A minibinder for the nitrite reductase small subunit NirD

The starting design is a 70-residue helical minibinder that lays three helices against NirD, the small subunit of nitrite reductase from Glutamicibacter.

Target sequence: MSTQIEEDTSEATLSLEPLCRSAELERGWGEALWLETTQLALFRTEEDAFFATSHHCPTSGAKVMARGILGDTVVDGDSVATVACPLHKEVYRLDTGECLNADSLPLPVQRLMEIEGQLWMEQIK

Starting binder sequence: QLEDIIDLFKRYFERLKRRKFLFYYNGSSAIQQLFYDFYESLKHVLEEDGEEKLAEELYKLFIKYWKELQ

All structures and binding outcomes here are computational predictions, and none has been tested by experiment.

Helix 1 of the binder runs past the target's Leu87, Pro86, Arg67 and Trp29, while its arginines and one in the following loop pair with the target's Glu26 and Glu31. Helix 2 lies along the target's Pro18, Cys20 and Leu35. Helix 3 crosses the strand surface at the target's Ala32, Trp34 and Gln39 and continues to the loop bearing Ala62, Lys63 and Val64. Each round alters the best design so far, called the reference, and is judged against it.

Round 1. When V45F is introduced into the starting design, predicted binding improves greatly. Val45, on binder helix 3, only grazes the target's Leu87, whereas phenylalanine lies against both Leu87 and His88. The longer, flat side chain probably covers loop surface that valine cannot reach. Binder Asn26 also picks up a contact with the target's Leu33. This variant becomes the reference.

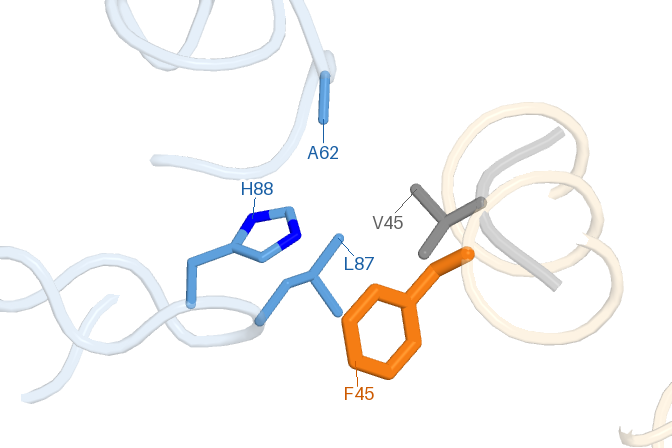
V45F beside the target's Ala62, Leu87 and His88, with the old side chain in gray, the new one in orange and target residues in blue. Each close-up shows one of several predicted models, with close polar atoms joined by dashes; the description keeps to bonds found in a majority of the models.

Round 2. L34R is expected to weaken the complex severely. Binder Leu34, on helix 3, rests on the target's Ala32, Leu33, Trp34 and Gln39, a largely nonpolar patch. With arginine there, the model finds no reliable way to dock the binder. A likely reason is the cost of stripping water from a charged group where it has no acidic partner. Leu34 stays.

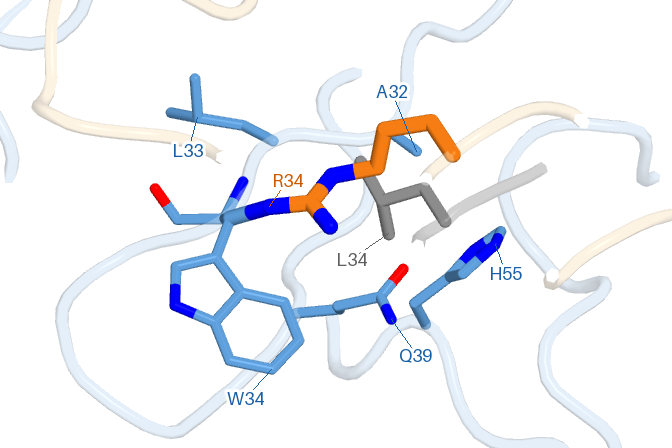
L34R with the target's Ala32, Leu33, Trp34, Gln39 and His55.

Round 3. F38R leaves the design a far weaker binder in the prediction. Phe38, a turn further along helix 3, leans against the target's Val64 and Arg67, and the arginine variant has no well-defined bound position. Placing a positive charge next to Arg67 plausibly introduces repulsion. The substitution is dropped.

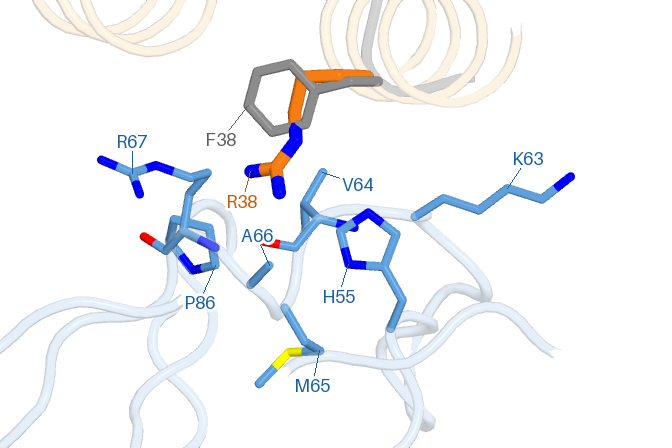
F38R, laid onto the earlier design's pose, with target residues including His55, Lys63, Val64 and Arg67.

Round 4. Modelled binding after Y12R is much weaker. Tyr12, on binder helix 1, also sits against the target's Arg67, and its replacement leaves the docking uncertain. An aromatic ring can lie favorably alongside an arginine, whereas a second arginine probably repels it here. The reference keeps Tyr12.

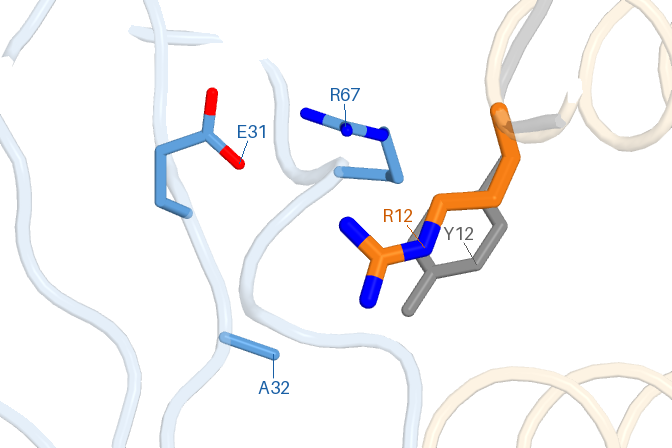
Y12R with the target's Glu31, Ala32 and Arg67.

Round 5. When Y25Q/L42E is introduced, computed binding declines steeply. In the reference, Tyr25 on helix 2 touches the target's Cys20, and Leu42 on helix 3 touches the target's Leu87. Both nonpolar contacts are handed to polar side chains, and no dependable complex emerges. Either substitution could be responsible, and neither is kept.

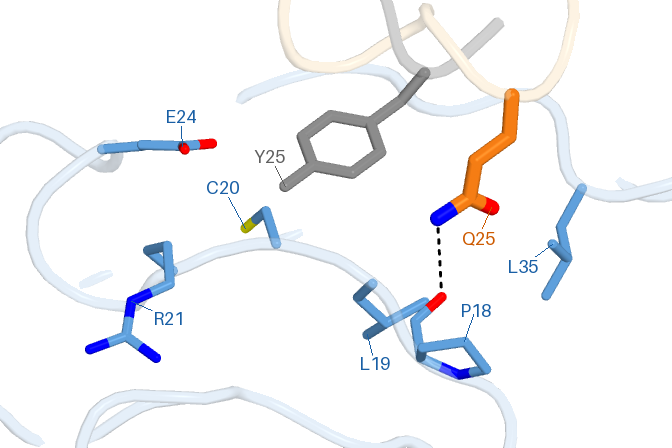
Y25Q with target residues including Pro18, Leu19, Cys20 and Leu35.

Round 6. L34G/S41A is expected to weaken the complex greatly. Glycine removes the binder side chain that covers the target's Ala32 and Trp34, and it also tends to loosen a helix. Alanine removes the hydroxyl of binder Ser41, which sits by the target's Ala62 and hydrogen-bonds to the backbone of Lys63. The variant cannot be placed with confidence, so the two effects remain entangled. The reference is unchanged.

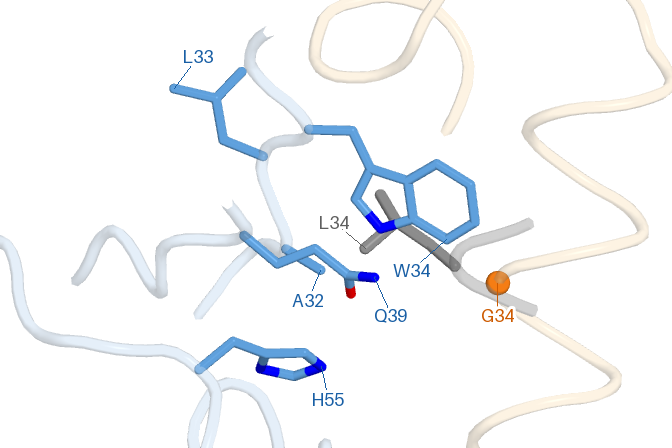
L34G with the target's Ala32, Leu33, Trp34, Gln39 and His55.

Round 7. L42Q leaves the design a much poorer predicted binder. Glutamine replaces the leucine that meets the target's Leu87, and again no trustworthy bound arrangement results. A polar residue at binder position 42 is thus damaging by itself, even without a charge. Together with round 5, this suggests a need for a hydrophobic side chain, whether for the interface or for the binder's own fold. Leu42 stays.

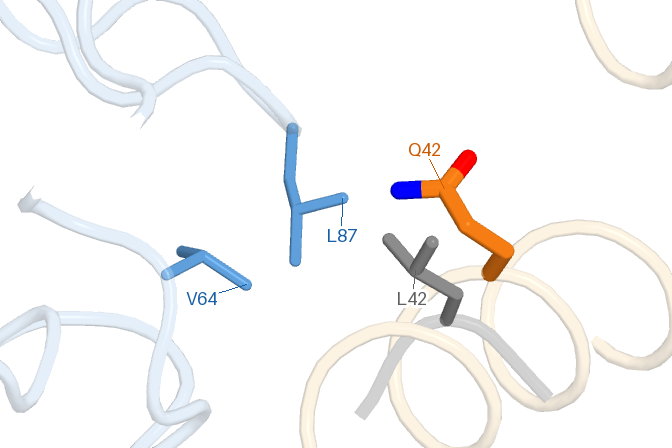
L42Q with the target's Val64 and Leu87.

Round 8. Predicted binding after R11D is stronger. Arg11, on binder helix 1, has no persistent partner on the target, while aspartate forms a salt bridge with the target's Arg67. Reversing the charge probably turns an unfavorable neighbor into an attractive one. Binder Tyr12 also gains a hydrogen bond to the target's His55, and binder Leu22 and Phe23 reach the target's Cys20 and Leu19, respectively. The reference now carries V45F/R11D.

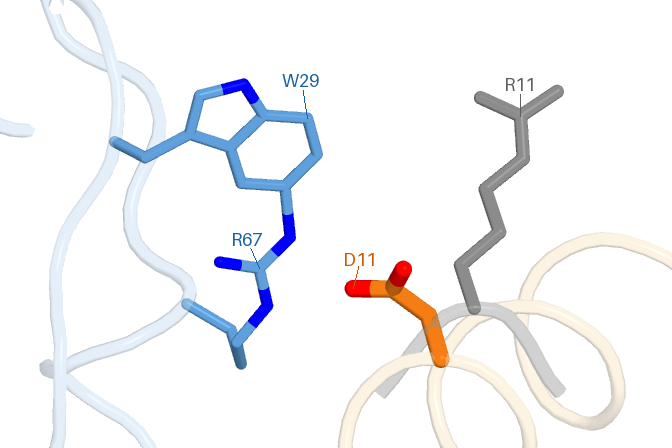
R11D with the target's Trp29 and Arg67.

Round 9. When A30I is introduced, modelled binding declines. Ala30, on binder helix 3, sits against the target's Trp34, and isoleucine does the same without finding a new partner. Elsewhere, binder Arg19 loses its packing with the target's Glu31, and binder Tyr24 loses packing with the target's Leu19 and a hydrogen bond to Gln118. The bulkier, branched side chain may prop the neighboring surfaces apart. Ala30 is retained.

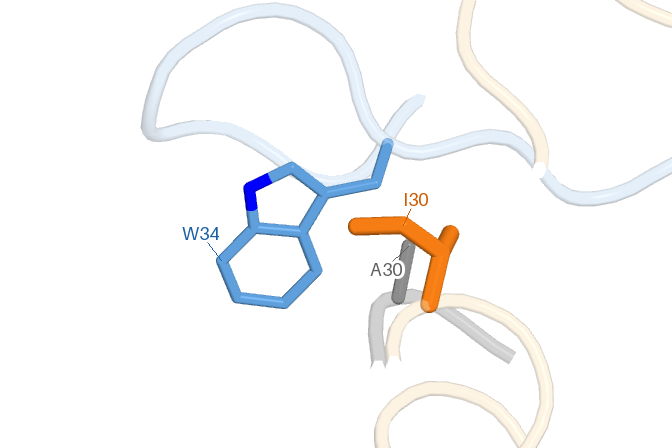
A30I with the target's Trp34.

Round 10. L8R is expected to weaken the complex sharply. Leu8, on binder helix 1, lies against the target's Arg67. Arginine instead hydrogen-bonds to the backbone of that residue and touches Pro86. Binder Leu34 gains contact with the target's Trp34, but on helix 2, Phe23 and Tyr24 give up contacts with the target's Glu31, Leu42 and Pro18. As in rounds 3 and 4, a positive charge near Arg67 seems costly, and the new hydrogen bond does not compensate. The substitution is set aside.

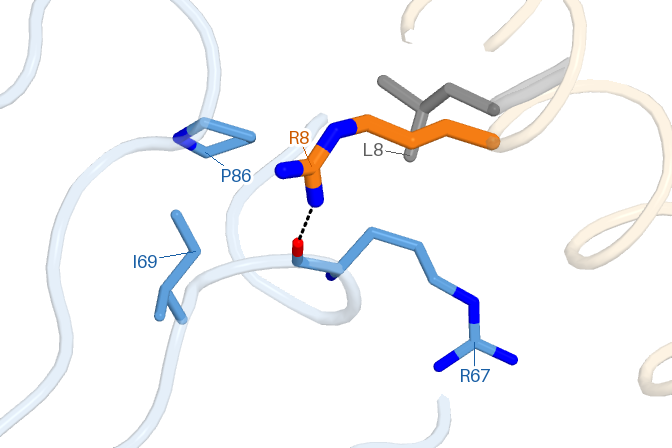
L8R with the target's Arg67, Ile69 and Pro86.

Round 11. Y12F leaves predicted binding about as good as before. Phenylalanine preserves the ring contacts with the target's Ala32 and Arg67 but cannot hydrogen-bond to His55. Binder Ala30 gains a backbone hydrogen bond to the target's Trp34, which binder Leu34 now also touches, while binder Tyr24 slips off the target's Leu19. In this pose the hydroxyl appears dispensable, or its loss is offset. With no clear gain, the reference keeps Tyr12.

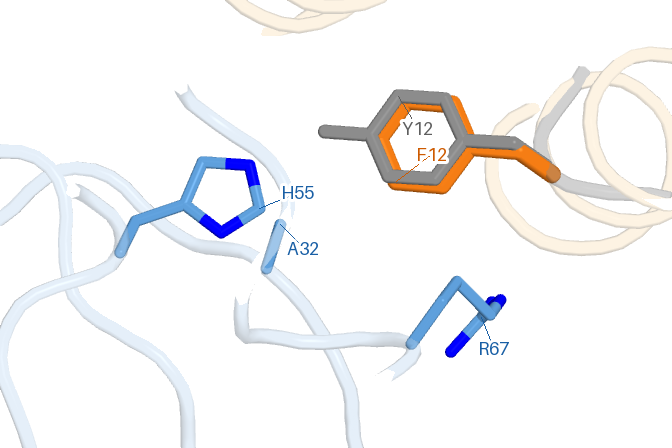
Y12F with the target's Ala32, His55 and Arg67.

Round 12. Computed binding after Y24S is essentially the same. Tyr24, on binder helix 2, contacts the target's Pro18, Leu19 and Gln118, with a main-chain hydrogen bond to Leu19 and another bond to Gln118. Serine holds none of these steadily, and neighboring Tyr25 moves from the target's Pro18 to Leu19. That adjustment may compensate, or these edge contacts may contribute little despite their extent. The substitution is not adopted.

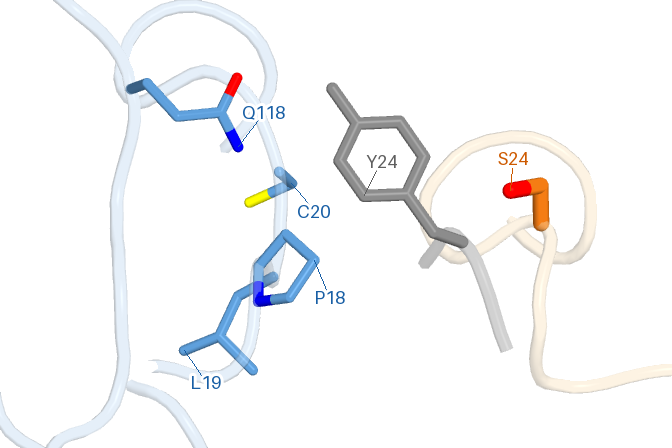
Y24S with the target's Pro18, Leu19, Cys20 and Gln118.

Round 13. When L34K is introduced, predicted binding falls heavily. Lysine keeps the leucine's contacts with the target's Ala32 and Gln39, trades Leu33 for Trp34, and hydrogen-bonds to the Ala32 backbone. However, binder Tyr12 loses its bond to the target's His55, binder Phe23 leaves the target's Glu31, and binder Tyr24 loses its main-chain bond to the target's Leu19. Read with the arginine and glycine variants, this suggests that the site needs uncharged, hydrophobic bulk. Leu34 remains.

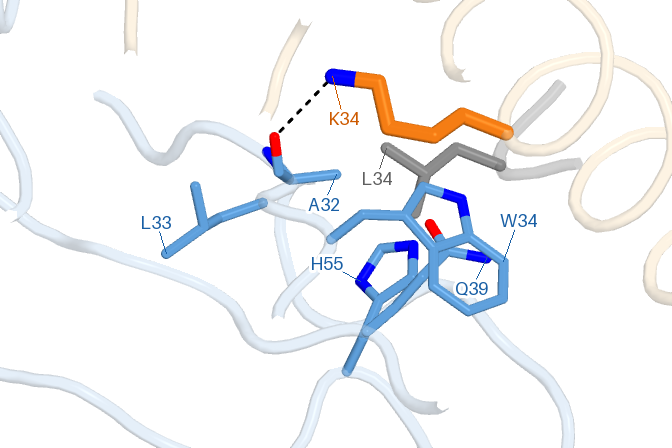
L34K with the target's Ala32, Leu33, Trp34, Gln39 and His55.

Round 14. I5V is expected to leave the complex about as stable. Ile5, near the start of binder helix 1, only brushes the target's Leu87, and the shorter valine makes no lasting contact. Binder Ala30 and Leu34 gain interactions with the target's Trp34. So marginal a contact presumably has little to lose from trimming. The reference keeps Ile5.

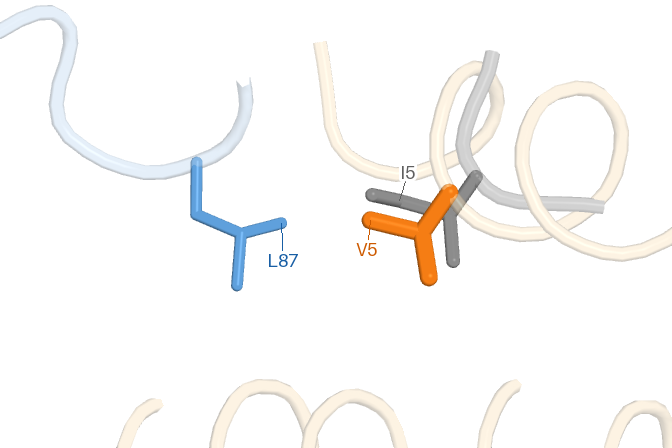
I5V with the target's Leu87.

Round 15. L8M/F38E leaves the design a stronger predicted binder. Methionine keeps the contact with the target's Arg67 and extends to Pro86. Glutamate gives up the phenylalanine's contact with the target's Val64, but forms a salt bridge with Arg67 and a hydrogen bond to His55. The binder shifts: Asp11 loses its bridge to Arg67, and Tyr12 leaves the target's Ala32 and His55 for Trp29. Binder Arg19 now pairs with the target's Glu26, and binder Phe21 meets the target's Cys20. Charge complementarity at position 38 would fit the opposite result with arginine, but neither substitution is tested alone, so the gain belongs to the pair. Both enter the reference.

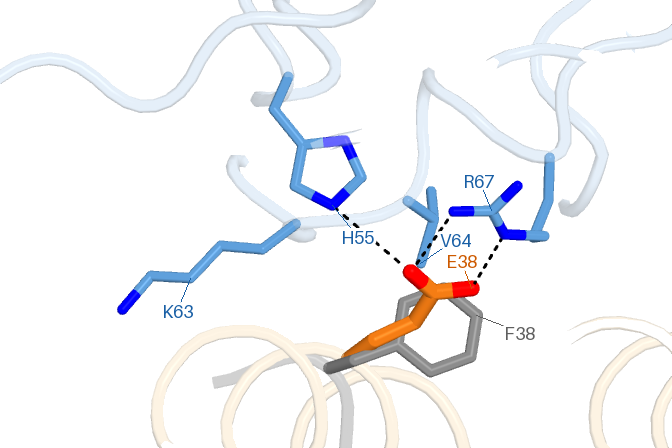
F38E with the target's His55, Lys63, Val64 and Arg67.

Round 16. Modelled binding after Y12F, made in this new reference, is far weaker. Tyrosine here touches both Trp29 and Arg67 of the target, while phenylalanine keeps only Arg67, and the binder moves again. Its Asp11 regains the bridge to Arg67, and its Arg15 pairs with the target's Glu31 but comes close to the like charge of Arg67. Binder Arg19 loses its bridge to the target's Glu26, and binder Phe21 leaves the target's Cys20 and Glu24. The contrast with round 11 suggests that the value of tyrosine depends on the pose, although the contacts do not explain the hydroxyl's role. Tyr12 stays.

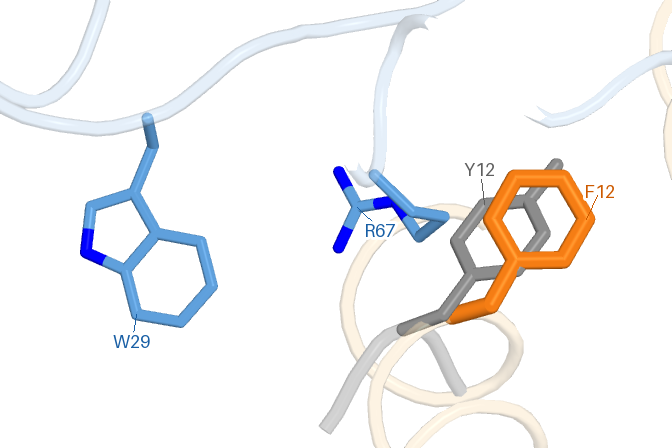
Y12F with the target's Trp29 and Arg67.

Round 17. When Y12L is introduced, predicted binding drops a long way. Leucine keeps the contact with the target's Trp29 but loses Arg67. Binder Arg19 again parts from the target's Glu26, while binder Phe21 and Leu22 lose the target's Glu31 and Leu33, respectively. In this pose, tyrosine seems to span Trp29 and Arg67 in a way that neither replacement can. The substitution is not kept.

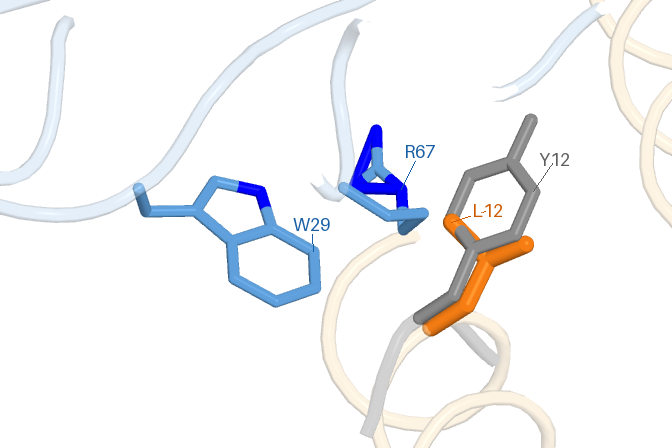
Y12L with the target's Trp29 and Arg67.

The best design overall is that of round 15, carrying L8M/R11D/F38E/V45F. It has a confidently modelled interface and is predicted to bind far better than the starting design.

Final binder sequence: QLEDIIDMFKDYFERLKRRKFLFYYNGSSAIQQLFYDEYESLKHFLEEDGEEKLAEELYKLFIKYWKELQ

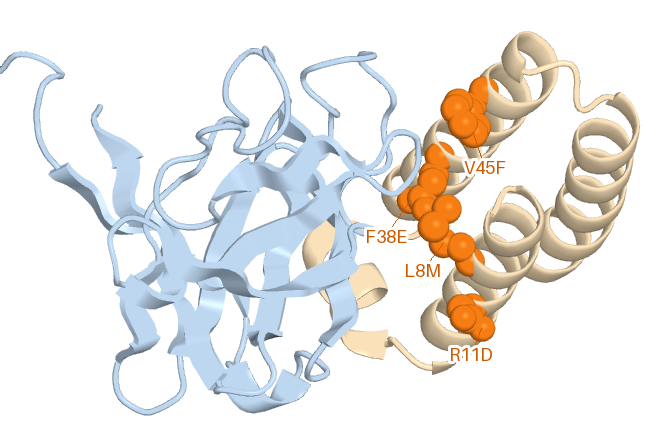
The whole final complex, with the target in pale blue, the binder in pale orange and the side chains that differ from the start as orange spheres.

The predictions favor a binder that covers this target's nonpolar patches and complements its Arg67. On helix 3, they favor leucine at position 34 over the target's Ala32 to Trp34, a hydrophobic residue at 42, and an aromatic ring at 45 against the target's Leu87 and His88. Position 30, facing Trp34, does better with alanine than with isoleucine.

Around Arg67, the preferred binder side chains are acidic or uncharged. Aspartate helps at position 11, although in the final pose it rests against the target's Trp29, and glutamate at 38 helps in combination with methionine at 8. That pose also calls for tyrosine at 12. The binder's positive charges find partners at the target's Glu26 and Glu31 (Arg15 and Arg19), and its Asp37 pairs with the target's Lys63, though these residues were never varied. Binder positions 5 and 24 tolerated smaller side chains when tested.

The predictions argue against arginine at binder positions 8, 12 and 38, a positive charge at 34, and a polar residue at 42. They also caution against assuming that a substitution tolerated in one pose will be tolerated once the binder has shifted.